Q: The target is a ferredoxin from Pseudomonadota: MPKLSDGARMTQPSGTAGALQCGITGTAPVRDRVPHEFLAFSSSEMTHVVTESCVRCKYTDCVDVCPVDCFREGPNFLTIDPDECIDCAVCVAECPVNAIYAEEDVPADQQKWIAINAELAQAGWPSITKTKSPLPEADQWKDVKDKEQYLER

The starting design is a 93-residue helical minibinder: DFKKFHRLMLKEKRKYLRTTAKLAKLPNLRLMKIKESKEIVKFRRKLIKILKKVLVYAKKNGISKEILNIYKRQIRKHKRKVKIAKRHIKKLQ

The predicted pose of the binder on its target:
Amino acid sequence: MPKLSDGARMTQPSGTAGALQCGITGTAPVRDRVPHEFLAFSSSEMTHVVTESCVRCKYTDCVDVCPVDCFREGPNFLTIDPDECIDCAVCVAECPVNAIYAEEDVPADQQKWIAINAELAQAGWPSITKTKSPLPEADQWKDVKDKEQYLER
Amino acid sequence: DFKKFHRLMLKEKRKYLRTTAKLAKLPNLRLMKIKESKEIVKFRRKLIKILKKVLVYAKKNGISKEILNIYKRQIRKHKRKVKIAKRHIKKLQ
């Protein structure tokens, strides 16, 4: 779902600071103004993010549909390599616990997972390209909150 | 102007997302992956063309170097994602 129309927002506000760059030159005529939405669109990493709902679940329904095999498998979590992801969004609907978001759609309370995915993509975790069984505790943990503390690196 | 370029990029993104949603329904997983990757190449190449025009326009209108560098970085990112997609098409074919 493109967020460009609604912007409720998660984006919002975003800590973009982008407006600071545009507005501060002091010499800018009206034509120097770059629309805020254009800068935000242009600055997006254009990737997807696995968030905390995946921790201790690892359902793996998402991996089979990835055209570029950008999922990496940890002990109790899957991560998306943001440098490999091509932003096709196909994986979002596959996750039974809705752990996966387009970067611009990541909820405000899950923003740290953007950096966590990028860090874990560099951890040497192997690629996973075929769906397999969820973790044995998955159904027990699928609705649990505040699971970052249980992430196994 | 920048509003025109913004509308063009939004139009291309909406078209791309509609197409990828249709392709995601293909029952042949290998064919789906090939077609999704080909759509990424088409989409990002169109974005690169638009961003190059944005750079020309922005330079003519005195836009700051910091903002020009944002556009240049996005062009490089799109080129990189095109290479990734083409590599996977070749692997799957």

Where do they meet?

A: Binder helix 1 lies against target Phe38 and Phe41 and reaches Cys88. Helix 2 covers target Val65, Pro67 and Ile86, while helix 3 runs from target Ser42 past Met46 to Val68. Every structure and outcome here is computed, and none is measured.

Q: What does Lys77Met do in binder helix 3?

A: It is predicted to improve binding and becomes the incumbent, the design that further mutations build on. Lysine forms a salt bridge with target Glu45, whereas methionine only grazes Ser44 and Glu45. The bridge seems dispensable, though the contacts don't explain the gain.

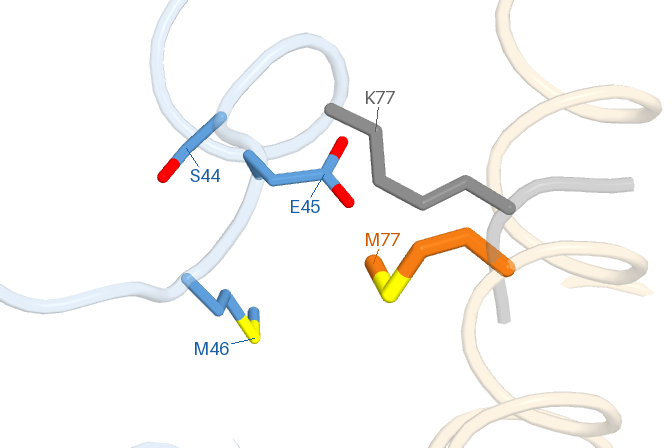
Lys77Met beside target Ser44, Glu45 and Met46, with the old side chain gray, the new one orange and target residues blue. Dashes in these pictures mark polar contacts in a single prediction; some don't hold up in repeat predictions, and the text doesn't count them.

Q: And Lys81Leu, one turn along?

A: It is expected to be a far weaker binder. Lys81 hydrogen-bonds to the target backbone at Met46, Pro82 and Cys85. Leucine's side chain cannot donate such bonds, which may be why the variant has no reliable placement.

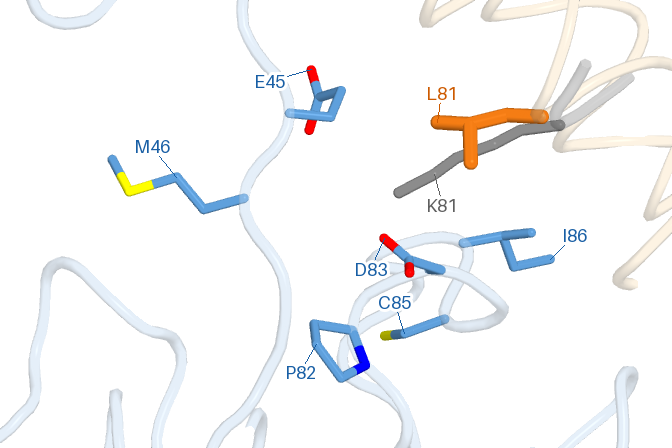
Lys81Leu among target Met46, Pro82, Cys85 and their neighbours.

Q: What about Ser64Arg, in the loop before helix 3?

A: It underperforms in silico. Neither residue keeps a steady hold on the target, and the binder docks differently, so local contacts offer no explanation.

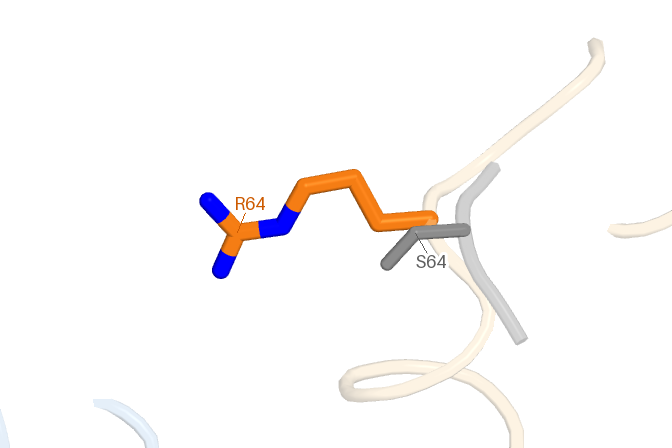
Ser64Arg, with the old binder overlaid on the new pose.

Q: How does Ile40Tyr+Gly62Tyr+Ile63Lys fare, in helix 2 and that loop?

A: It is a much poorer predicted binder. In the incumbent, Ile40 rests against target Ile86, Ile63 brushes target Val34, and Gly62 has no lasting contact. The variant cannot be placed with confidence. Crowding by Tyr40 or lost glycine flexibility could contribute, but no mutation is isolated.

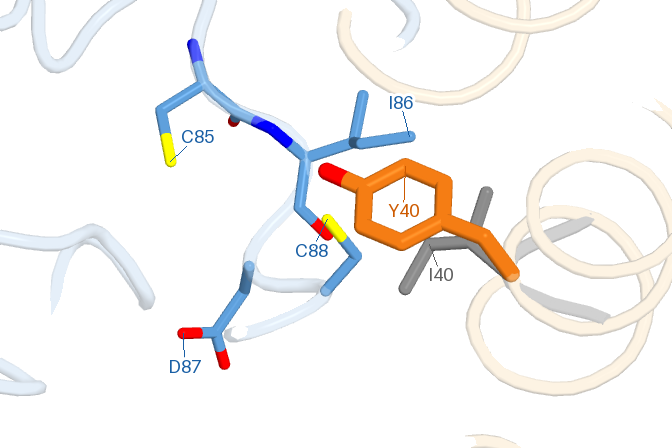
Ile40Tyr overlaid on the earlier pose, near target Cys85 through Cys88.

Q: And Leu47Lys, in helix 2?

A: This is predicted to impair binding. A light touch on target Met46 gives way to a salt bridge with Glu45, and binder Phe5 and Ile63 gain packing. Placing a charge beside the nonpolar methionine may cost more than the bridge returns.

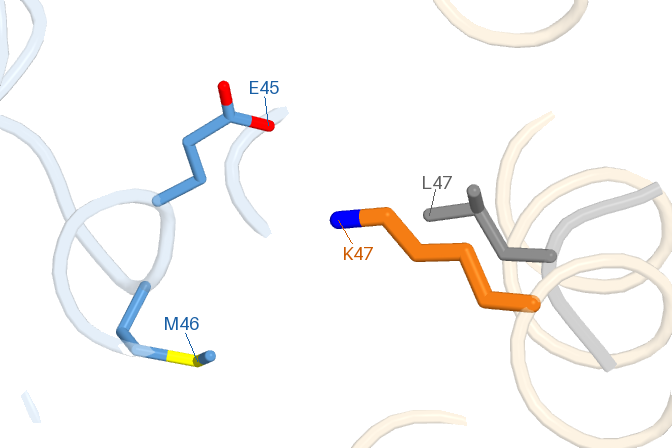
Leu47Lys beside target Glu45 and Met46.

Q: What comes of Ile63Lys+Glu66His+His78Asp, in the loop and helix 3?

A: The variant underperforms badly in silico. The pose changes, position 78 loses its packing against target Met46, and position 63 its slight contact with Val34. Position 66 has no steady partner either way. Aspartate may suit this acidic target poorly, but the blame cannot be divided.

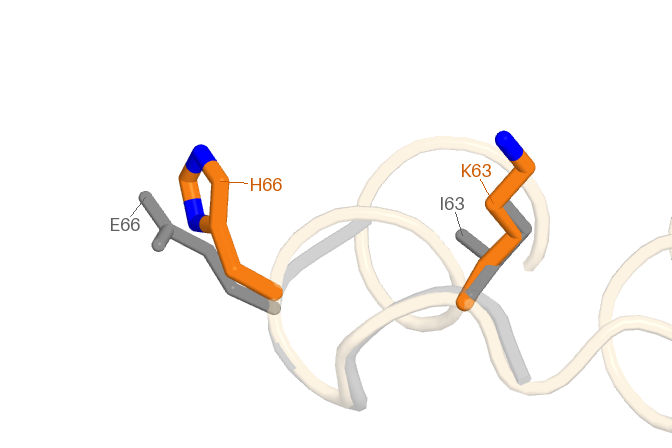
Ile63Lys and Glu66His, with the old binder overlaid on the new pose.

Q: What about Arg80Glu, in helix 3?

A: A weaker binder is expected. Arginine pairs with target Glu45, while glutamate finds no stable partner and is plausibly repelled. Added packing by binder Phe5, Ile63 and Ile67 does not compensate.

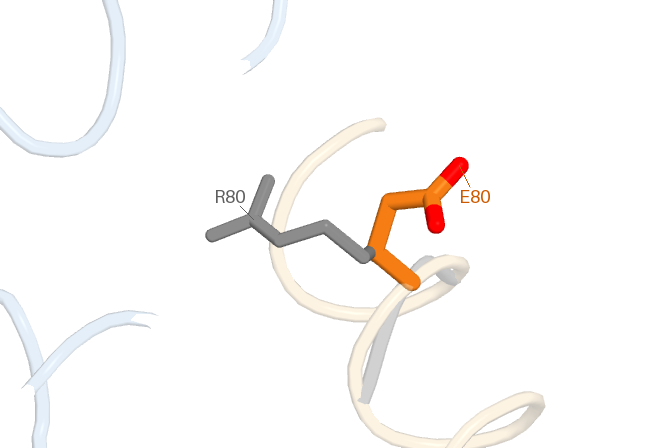
Arg80Glu, with the old binder superimposed on the new pose.

Q: And Tyr16Phe, in helix 1?

A: It is a poorer predicted binder. Phenylalanine lies against target Cys88 but loses tyrosine's hydrogen bond to the Asp87 backbone. New contacts appear at binder Phe5, Asn61 and Ile63, yet the hydroxyl seems to be worth more.

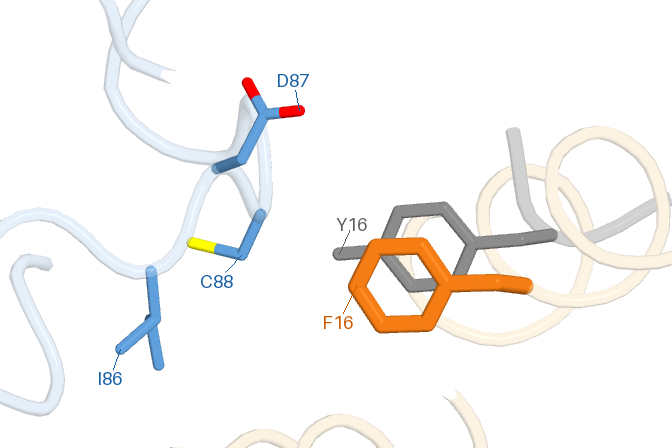
Tyr16Phe beside target Ile86, Asp87 and Cys88.

Q: How does Lys3Asn+Glu36Ile+Arg44Tyr fare, across helices 1 and 2?

A: It is expected to be a far stronger binder and becomes the incumbent. Position 3 still just skims target Pro35. Where Glu36 meets target Val90, Ile36 settles against Pro67. Tyr44 keeps arginine's hydrogen bond to the target Ile86 backbone and adds packing against Met46 and Ile86. The pose shifts, so binder Tyr16 now bonds to that same backbone and Leu17 reaches target Cys88. Replacing charges over nonpolar surface probably helps, though no single mutation can take the credit.

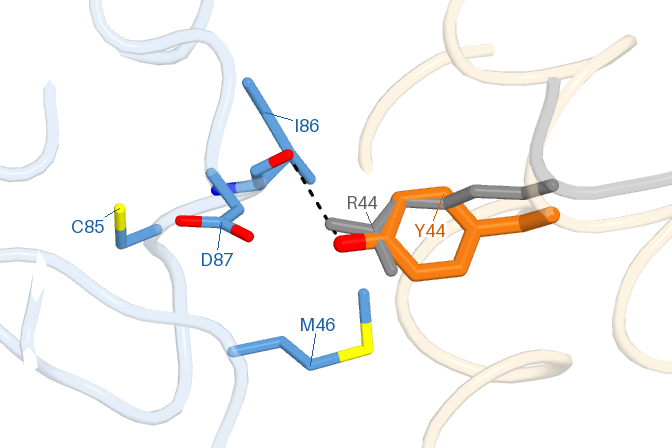
Arg44Tyr with target Met46, Cys85, Ile86 and Asp87.

Q: What does His88Ile do, late in helix 3?

A: It is predicted to impair binding. Histidine covers target Val68 and Asp69 and hydrogen-bonds to the Val68 backbone, while isoleucine retains only the Val68 packing. Binder Leu29 also loses contact, and Arg87 loses its salt bridge to target Glu84.

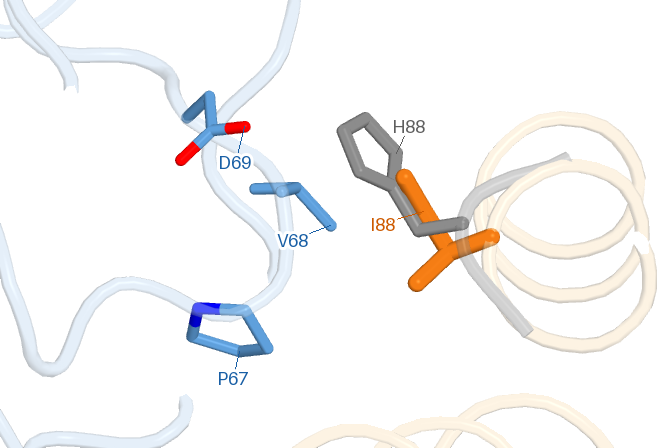
His88Ile beside target Pro67, Val68 and Asp69.

Q: And Phe2Gln, at the start of helix 1?

A: Predicted binding is about the same, so the incumbent stays. The ring's contacts with target Arg33, Val34, Pro35 and Phe38 vanish and the pose shifts. Even a well-packed residue can apparently be dispensable.

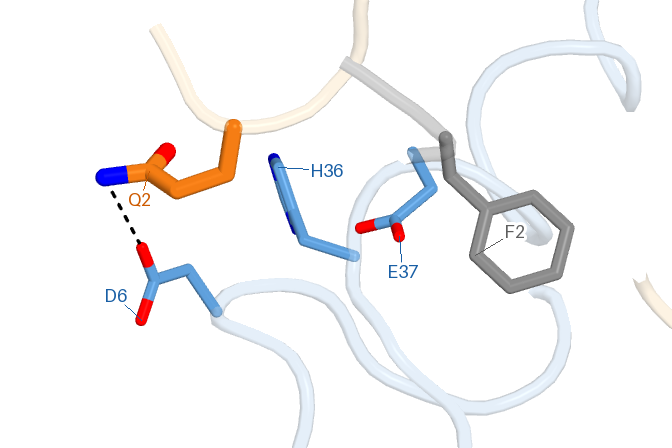
Phe2Gln near target Asp6, His36 and Glu37, with the old binder overlaid on the new pose.

Q: What about Arg73Lys, in helix 3?

A: It roughly ties in silico and is not kept. Arginine's salt bridge to target Glu45 disappears, suggesting that this pairing adds little.

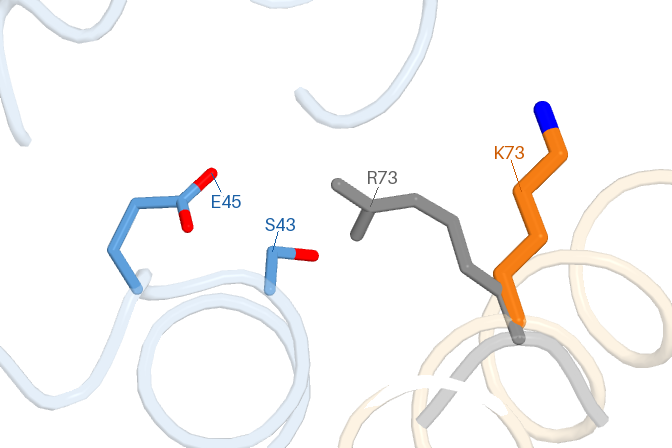
Arg73Lys near target Ser43 and Glu45.

Q: And Asn3Lys, restoring the starting residue in helix 1?

A: Predicted binding hardly changes, and Asn3 stays. Either residue only skims target Pro35, although binder Gln74 loses hydrogen bonds elsewhere. This points to Glu36Ile, Arg44Tyr or both as the source of the earlier gain.

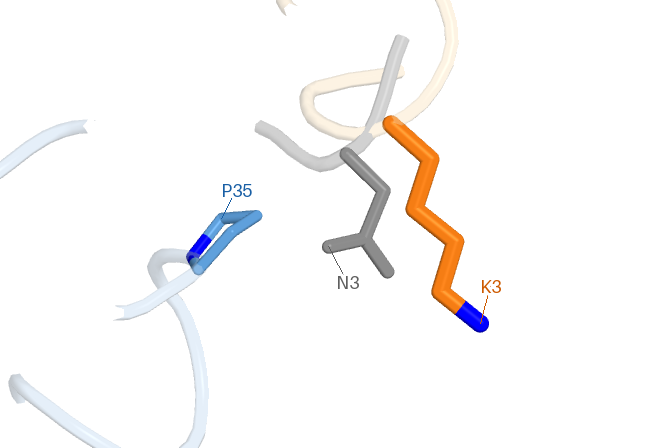
Asn3Lys beside target Pro35.

Q: How does His88Phe fare?

A: It comes out level in silico, so His88 remains. Phenylalanine lacks the hydrogen bond but covers both target Val68 and Asp69. Given the isoleucine result, a flat ring spanning them seems to matter more than the bond.

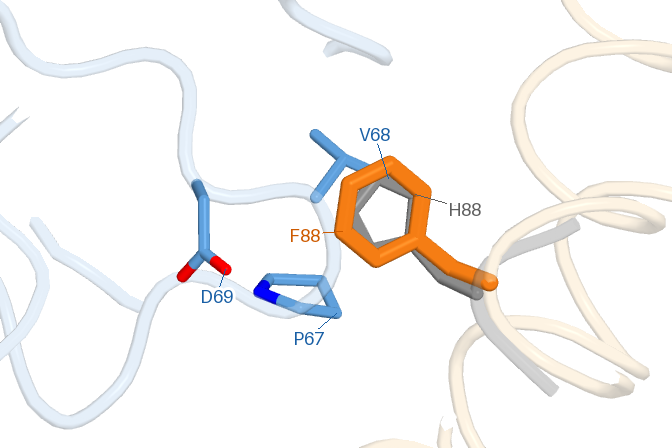
His88Phe beside target Pro67, Val68 and Asp69.

Q: What of Met9Leu+Tyr16Phe+Ile84Leu, in helices 1 and 3?

A: It underperforms the incumbent in silico. Leu9 preserves contact with target Phe38 and Phe41, as Leu84 does with Val68 and Glu84. Phe16 keeps target Cys88 but loses the Ile86 backbone bond and Asp87 packing. That echoes Tyr16Phe alone, though the leucines may contribute.

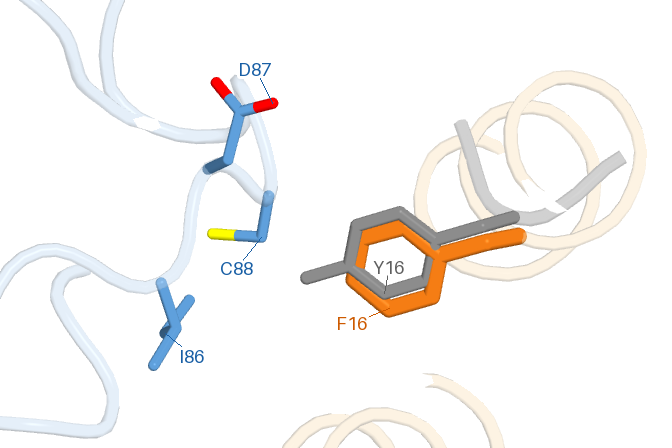
Tyr16Phe in the combined variant, near target Ile86, Asp87 and Cys88.

Q: And Tyr71Phe, in helix 3?

A: It is a better predicted binder and takes over as incumbent. The ring keeps target Phe38 and Ser42 and adds Val34. Binder Ile70 gains packing, while Lys13 and Leu47 lose some. Unlike the surroundings of position 16, this largely nonpolar patch seems to prefer a ring without a hydroxyl.

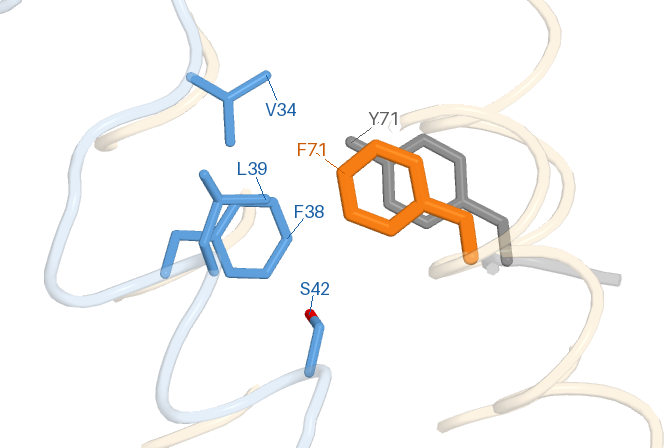
Tyr71Phe among target Val34, Phe38, Leu39 and Ser42.

Q: What does Ile36Tyr do in helix 2?

A: It is predicted to impair binding severely. Tyrosine meets target Val90 instead of Pro67. Binder Tyr16 moves its hydrogen bond from target Ile86 to Cys88, and binder Lys13 loses its salt bridge to Asp87. The ring may be too bulky for isoleucine's niche, disturbing the neighbouring interface.

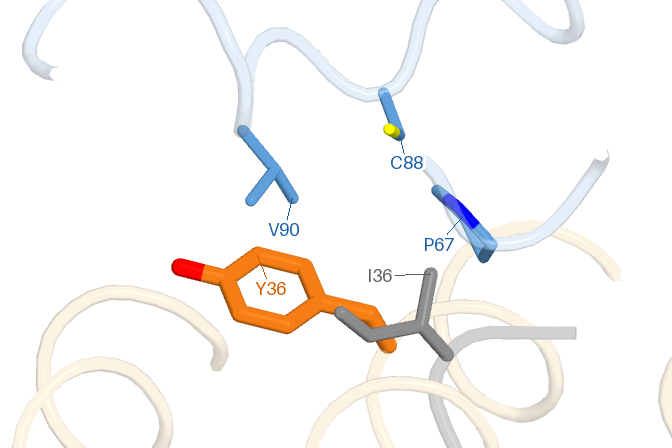
Ile36Tyr near target Pro67, Cys88 and Val90.

Q: Which design ranks best overall?

A: The one carrying Lys3Asn+Glu36Ile+Arg44Tyr+Tyr71Phe+Lys77Met: DFNKFHRLMLKEKRKYLRTTAKLAKLPNLRLMKIKISKEIVKFYRKLIKILKKVLVYAKKNGISKEILNIFKRQIRMHKRKVKIAKRHIKKLQ

It is expected to be a far stronger binder than the start, and its interface is modelled with confidence.

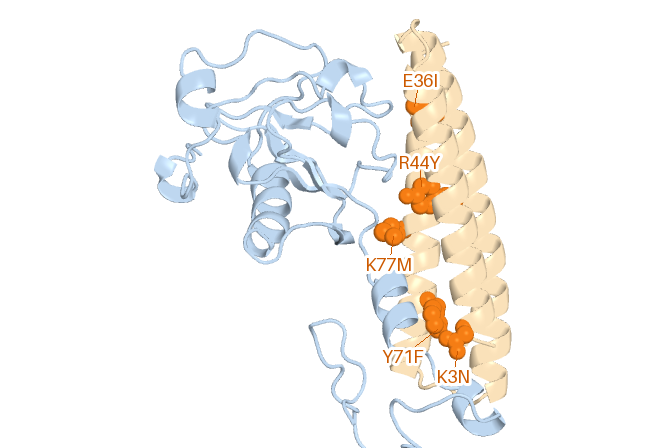
The final complex, with the target pale blue, the binder pale orange and side chains that differ from the start as orange spheres.

Q: What does this target want from a binder?

A: The predictions favor hydrogen-bond donors aimed at the target backbone around Cys85 and Ile86, especially binder Tyr16 and Lys81. They also favor closely fitted packing: binder Ile36 against target Pro67, together with Tyr44 over Met46 and Ile86; Phe71 against target Val34 and Phe38; and a ring at binder position 88 across target Val68 and Asp69. Methionine is preferred to lysine at binder position 77, while positions 2, 3 and 73 tolerate the changes tried.

They argue against removing the donors at binder positions 16 and 81, or placing a bulky ring at 36, lysine at 47 or an acid at 80. Salt bridges to target Glu45 are an unreliable guide, since gaining or losing one does not by itself tell how predicted binding will move.